Interviewer: What is the target?

Designer: A phosphopantetheine-binding protein from Actinomycetes, possibly just one domain of it. The site is a helical surface that mixes hydrophobic side chains with arginines.

Interviewer: The target's sequence is: MDGTTSTAGNAGTDHNAGAGGTAGTAGPAPAPAPPTSADLRASVSAMIGTPPGEIAGDANLVLLGLGSLEMMRLVNRWRRQGLAIEFRDLAAEPTIDAWTERLASAGAKGSPGAKR

The starting minibinder is: SKKEKAVKLLEKIVERLISFLKEKGLPKKAEKLQRMGEELIKDFEKGEMSFKDVDFLLTHEFAELAGGEVSKKEITEVLKEVSKKFKEVEKSLR

Structure prediction before any mutation:
């Protein structure tokens, strides 16, 4: 009786081939890198409608209309990316500049753990 | 289900907080909290928001909305009452 072994050739390509975007300098979604200030402005703009170019780096995002729910949604998104970020960190100084620095520091740790 | 029971308990908590704000003459703030509560519970039901985050954000937003309008003593008393209800929700999820 010949033994038939399944070949592991059914590994399938698990590539999320999002091949629809324009080829800019930014490139495809950079899941492993921490968000840049441009990424933050885009995210905040999408939530509150203010154009990204009108969001000053030191502007208080809460005064621009960014609510607590939107902040928590950002925290959860970044936690899923492995960044050690908490709602308190964002709420303490709600500006693009402060968040850029905090997220860069959180990414430099390289740890997926979240503070509790 | 356990999750369905937890959703009902969270809805009652939101109603309690909304009722308090209306009672204090803050109907626009009650409306804000109601809309936020609906979104939070929806996210929780989908598994996109943890129970702990719902607890934290409802508590935080209520205190912010009531702060400066209602005495700190009254806010603390309501949050103490609601905290007991949040513990019931957490137990029901086990």
């Amino acid at each position: 009786m010949d033994g038939t072994t399944s070949t592991a050739g059914n590994a399938g390509t698990d590539h999320n081939a999002g091949a629809g975007g324009t080829a800019g300098t930014a490139g495809p979604a950079p899941a492993p890198a921490p968000p840049t200030s441009a990424d933050l402005r885009a995210s905040v703009s999408a939530m509150i409608g203010t154009p990204p170019g009108e969001i000053a780096g030191d502007a208080n995002l809460v005064l621009l209309g960014l609510g607590s729910l939107e902040m928590m949604r950002l925290v959860n998104r970044w936690r899923r990316q492995g960044l050690a970020i908490e709602f308190r960190d964002l709420a303490a100084e709600p500006t693009i500049d402060a968040w850029t620095e905090r997220l860069a520091s959180a990414g430099a740790k390289g740890s997926p753990g979240a503070k509790r | 289900s356990k999750k369905e029971k937890a959703v009902k308990l969270l809805e009652k908590i939101v109603e309690r907080l909304i009722s308090f704000l209306k009672e204090k003459g803050l109907p626009k703030k009650a409306e804000k909290l109601q809309r936020m509560g609906e979104e939070l519970i929806k996210d929780f039901e989908k598994g996109e928001m943890s129970f702990k985050d719902v607890d934290f954000l409802l508590t935080h937003e209520f205190a912010e909305l009531a702060g400066g309008e209602v005495s700190k003593k009254e806010i603390t008393e309501v949050l103490k009452e609601v905290s007991k209800k949040f513990k019931e929700v957490e137990k029901s999820l086990r």

What kind of evidence do we have?

Designer: Every structure and binding effect here is a computational prediction, with nothing measured. Each step mutates the current lead, the best design so far, and is judged against it.

Interviewer: First comes Q34K, at a binder position in helix 2 with no steady target contact. True or false: it would outperform the starting design.

Designer: False, the two are predicted to tie. Lysine makes no lasting contact either, so the starting design stays.

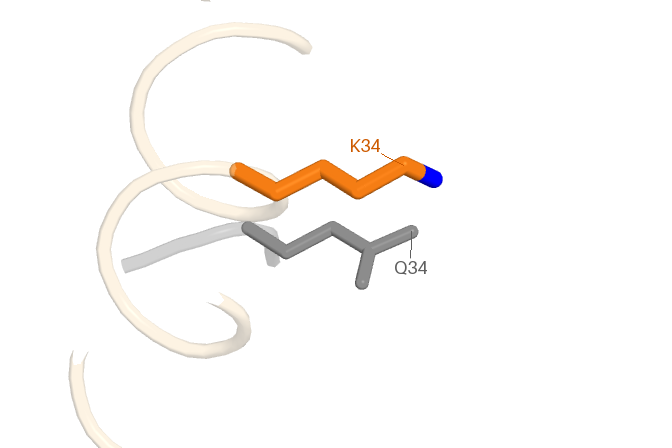
Q34K, with no target residue near enough to draw; close-ups show old side chains in gray, new ones in orange and target residues in blue. In every panel, a dashed line is a polar contact in that particular model; the text counts only contacts that most of the models share.

Interviewer: Binder L40 rests on target L69, while in the binder's loop E48 grazes target N76 and M49 meets target M72. Would L40E+E48M+M49F disrupt binding?

Designer: Yes, predicted binding suffers, and no reliable pose emerges. A charge beside hydrophobic L69 is a plausible cause, though the loop mutations could contribute.

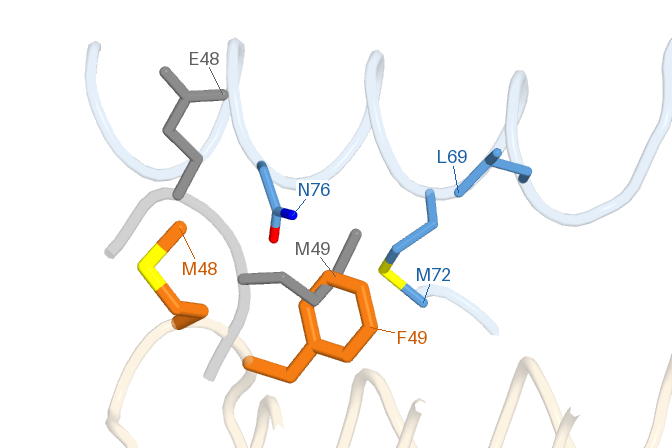
M49F and E48M with target L69, M72 and N76.

Interviewer: Next is D43Y+L57G+E61K. Binder D43 forms a salt bridge with target R73, L57 nestles against target S68, L69, M72 and F87, and E61 hydrogen-bonds to S68. Does this strengthen, weaken or preserve binding?

Designer: Weakens, by this estimate, with no dependable placement on the target. It removes an acid, strips away a central hydrophobic side chain and reverses a charge. Any of those might be responsible.

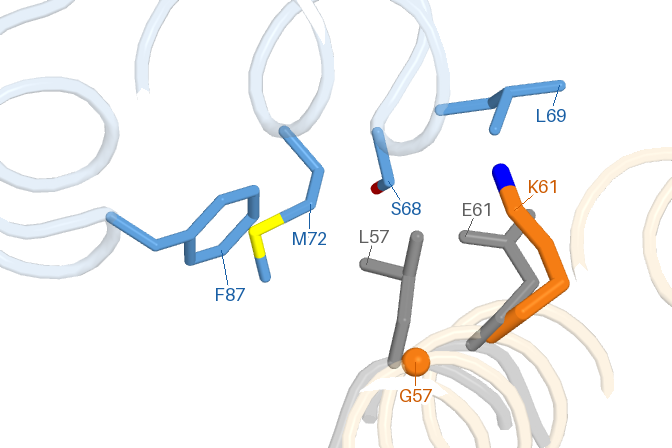
L57G and E61K, laid onto the earlier pose, with target S68, L69, M72 and F87.

Interviewer: Binder E39 touches target L69 and pairs with R73, E48 grazes N76, and H60 in helix 3 lies against F87. Is E39G+E48D+H60Y worse at binding than the current lead?

Designer: No, it's predicted to be better, and becomes the lead. Y60 contacts both S68 and F87, D48 hydrogen-bonds to target R80 through backbone, and G39 gives up the salt bridge. The larger ring may cover the site better, but its share of the gain isn't isolated.

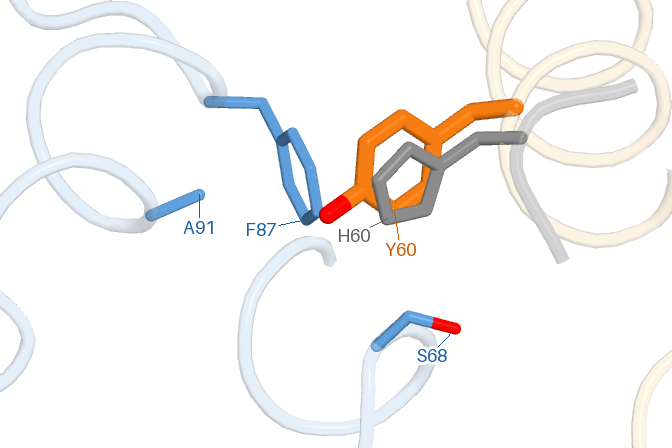
H60Y with target S68, F87 and A91.

Interviewer: Binder F56, in helix 3, sits against target M72 and F87. What does F56E do to affinity?

Designer: Raises it, in the prediction, so E56 is carried forward. Glutamate keeps both contacts and hydrogen-bonds to the backbone of target R88, despite the like charge of target E86 nearby. Binder D53 also gains a hydrogen bond to N76, and Y60 reaches A91. Presumably glutamate's carbon stem supplies enough packing while its tip finds a polar partner.

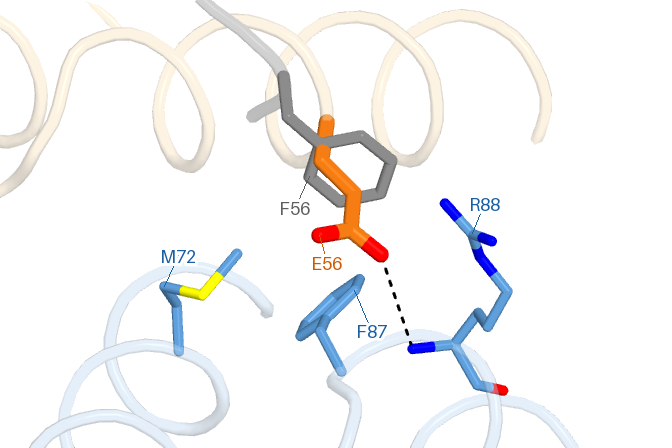
F56E with target M72, F87 and R88.

Interviewer: Now E56M replaces that glutamate, with its packing and its bond to R88. Summarise the binding consequence.

Designer: Greatly reduced predicted binding, with no convincing pose. Methionine offers neither glutamate's strong hydrogen bonding nor phenylalanine's broad ring, which may explain why being hydrophobic isn't enough.

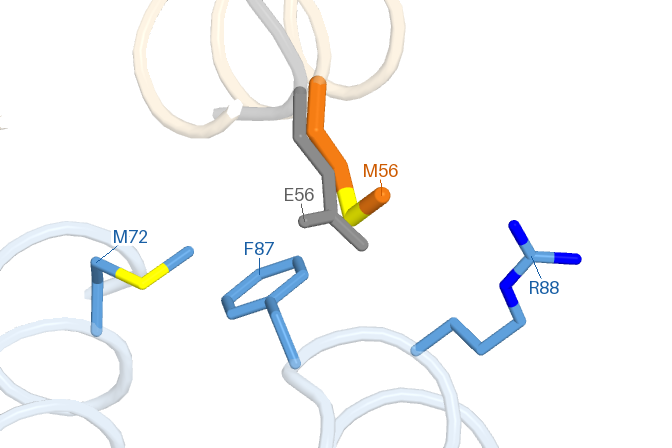
E56M with target M72, F87 and R88.

Interviewer: V7A+L33F+G67K changes the binder's helix 1, helix 2 and a loop, at positions with no steady hold on the target. True or false: it would outperform the current lead.

Designer: True, as modelled, and all three mutations are kept. The new residues also stay off the target, so contacts don't explain the gain. An effect on the binder's own fold is possible.

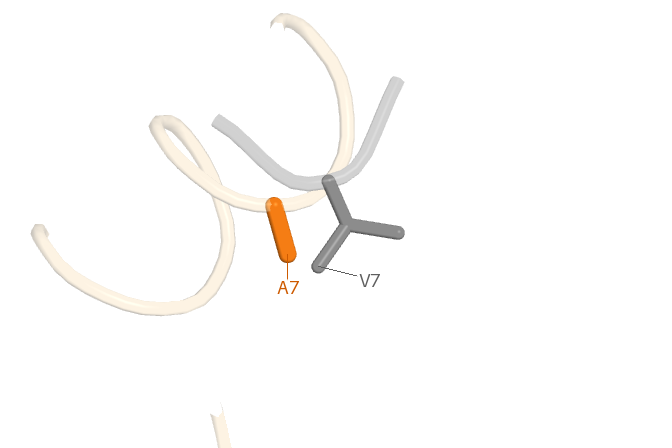
V7A, with no target residue close enough to show.

Interviewer: Binder L9, in helix 1, and Q34 also lie away from the interface. Would L9K+Q34K disrupt binding?

Designer: Yes, severely in the prediction, leaving no trustworthy pose. Q34K alone looked harmless in the starting design, so suspicion falls on L9K. If that leucine helps hold the helices together, a charge could unsettle them.

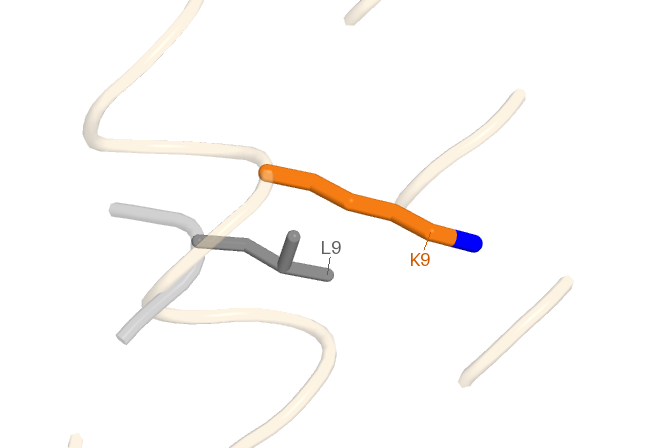
L9K, with no target residue within drawing range.

Interviewer: D43S+E61R replaces the binder acids that bond to target R73 and S68. What is your best estimate of its effect on binding?

Designer: It weakens it sharply, by this estimate, and the pose becomes uncertain. Serine cannot form the salt bridge, and arginine brings positive charge toward an arginine-rich surface. Either could matter.

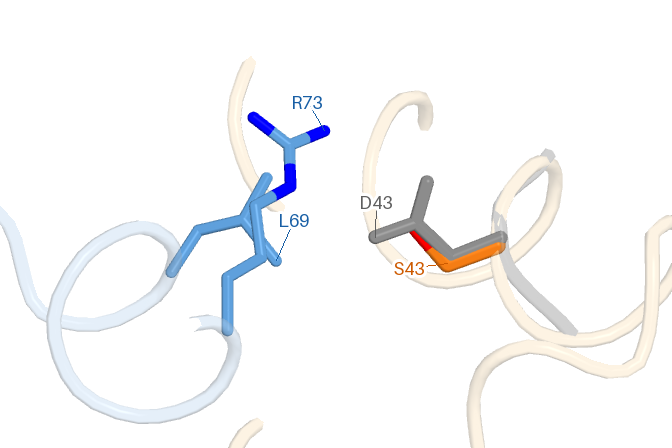
D43S, laid onto the earlier pose, with target L69 and R73.

Interviewer: Binder G39 skims target L69 and R73, and L40 leans on L69. D53 touches M72, hydrogen-bonds to N76 and forms a salt bridge with R79. Is G39A+L40M+D53N worse than the current lead?

Designer: Yes, predicted to be worse. A39 and M40 keep similar contacts. N53 retains M72 and N76 but loses the salt bridge, and binder L57 slips off F87. The missing charge is a likely contributor, though it isn't tested alone.

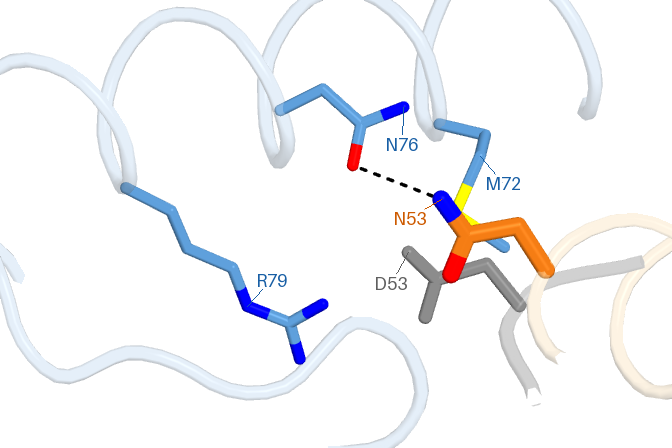
D53N with target M72, N76 and R79.

Interviewer: Binder K29 and D55 have no regular target partner, and D48 now only brushes N76 and R80. What does K29Q+D48E+D55H do to affinity?

Designer: Lowers it, according to the model. E48 brushes the same residues and the other two still make no steady contact, so the interface offers no clear explanation.

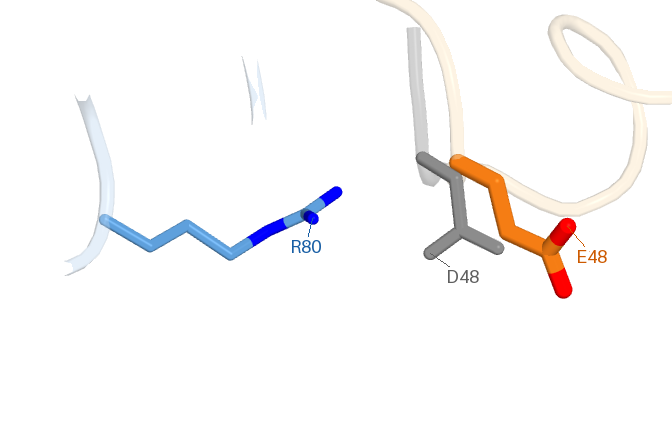
D48E with target R80.

Interviewer: D48S+D53P+L57F alters that light loop contact, the binder's salt bridge to R79, and the leucine amid target S68, L69, M72 and F87. How would you summarise its effect?

Designer: Much reduced binding is expected, and no pose is credible. Proline removes the charge and can distort a helix, while phenylalanine may crowd the leucine's space.

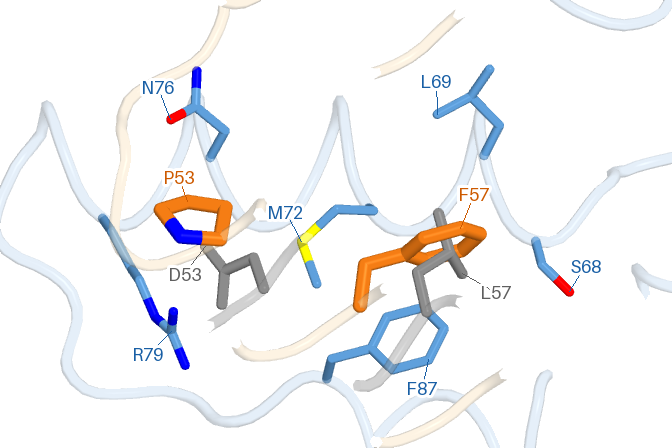
L57F and D53P with target S68, L69, M72, N76, R79 and F87.

Interviewer: Take L57F+Y60N+E61S, all in helix 3. Besides that same leucine, it replaces Y60, which covers target S68, F87 and A91, and E61, which bonds to S68. True or false: it would outperform the current lead.

Designer: False, it's predicted to underperform badly, without a reliable pose. Asparagine would lose the ring's broad contact, and serine may fit S68 less well. L57F appears in another large loss, but again has company.

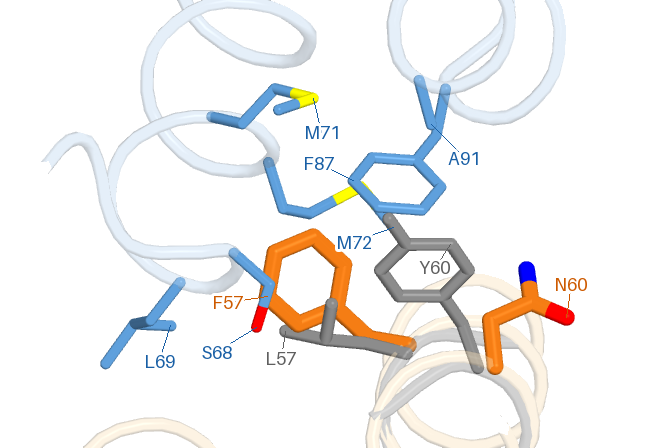
L57F and Y60N, laid onto the earlier pose, with target S68, L69, M71, M72, F87 and A91.

Interviewer: G39A+L57I adds a methyl group where the binder skims L69 and R73, and swaps the central leucine for its isomer. Would that disrupt binding?

Designer: Yes, the predicted drop is large. I57 keeps S68, M72 and F87 but loses L69, and A39 only grazes L69. Isoleucine branches closer to the backbone and may fill the space poorly. Still, G39A has appeared in both of these recent alanine-bearing losses and could share the blame.

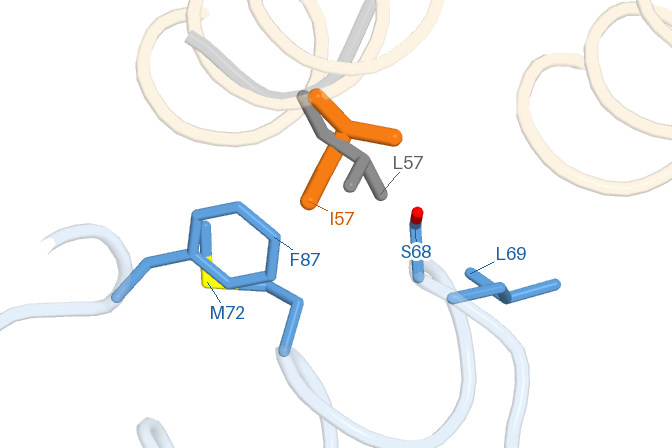
L57I with target S68, L69, M72 and F87.

Interviewer: Binder L40 rests on target L69, and E61 hydrogen-bonds to S68. Does L40M+E61T strengthen, weaken or preserve binding?

Designer: Strengthens, by this estimate, making it the new lead. T61 keeps the hydrogen bond, while M40 touches L69 only lightly. A compact, neutral partner may suit S68, although the contacts don't reveal which mutation helps.

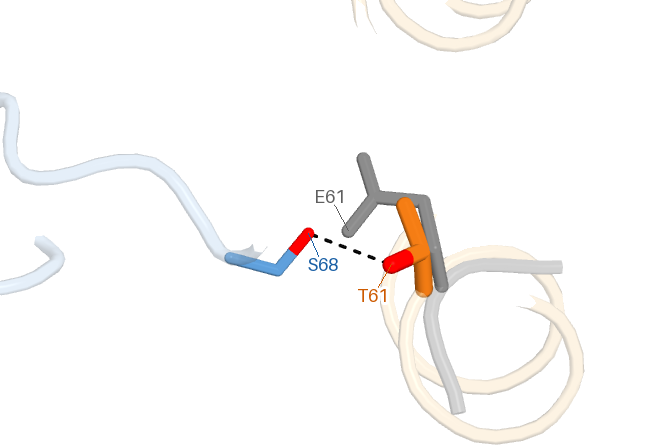
E61T with target S68.

Interviewer: Binder M40 now grazes L69, and D48 grazes N76 and R80. Is M40D+D48S worse than the current lead?

Designer: Yes, far worse in the prediction, with no settled pose. As with L40E, an acid replaces a hydrophobic residue, possibly harming the binder's fold or its fit beside L69. D48S was also part of an earlier loss, so the cause stays open.

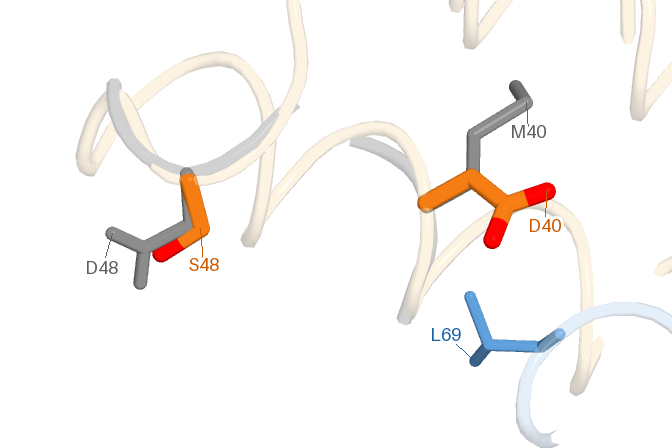
D48S and M40D, laid onto the earlier pose, with target L69.

Interviewer: E15K+K46A+S71P changes the binder's helix 1, helix 2 and a loop, where none of the three has a steady target contact. What does it do to affinity?

Designer: Nothing meaningful; predicted affinity holds steady. The replacements stay clear of the target, and although L57 loses touch with F87, the designs rank about equally. The current lead stays.

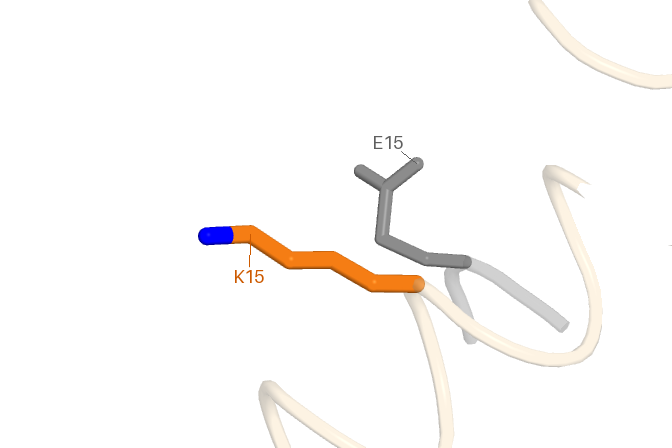
E15K, with no target residue near enough to appear.

Interviewer: Which design comes out best overall?

Designer: The one carrying V7A+L33F+E39G+L40M+E48D+F56E+H60Y+E61T+G67K. It is predicted to bind far better than the start, with a confidently modelled interface.

Its sequence is: SKKEKAAKLLEKIVERLISFLKEKGLPKKAEKFQRMGEGMIKDFEKGDMSFKDVDELLTYTFAELAKGEVSKKEITEVLKEVSKKFKEVEKSLR

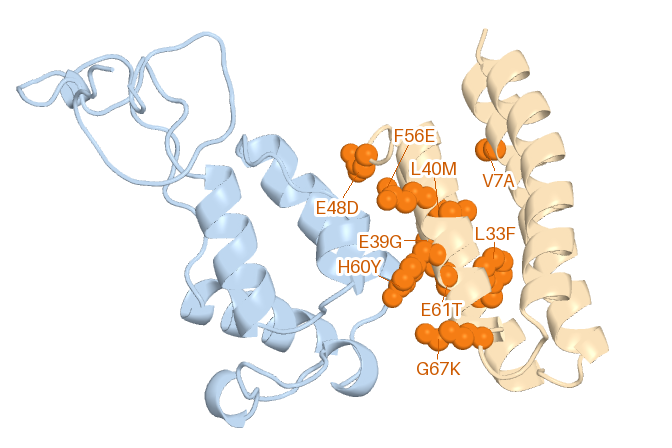
The final complex, with the target pale blue, the binder pale orange and side chains that differ from the start as orange spheres.

Interviewer: So what does this target want from a binder?

Designer: The predictions favor a hydrophobic center with polar partners around it, mostly supplied by helix 3. Binder L57 fits against target S68, L69, M72 and F87, supported by M49 on M72 and an aromatic Y60 across S68, F87 and A91. Acids at binder positions 43 and 53 pair with target R73 and R79, and threonine at 61 hydrogen-bonds to S68. Position 56 favors glutamate over phenylalanine or methionine, though its only clear contact in the final model is with F87.

They argue against methionine at 56 most directly. With less certainty, because those mutations came in groups, they also discourage replacing L57, losing the acids at 43 and 53, moving away from glycine at 39 or aspartate at 48, and placing an acid at 40, a positive charge at 61 or lysine at 9.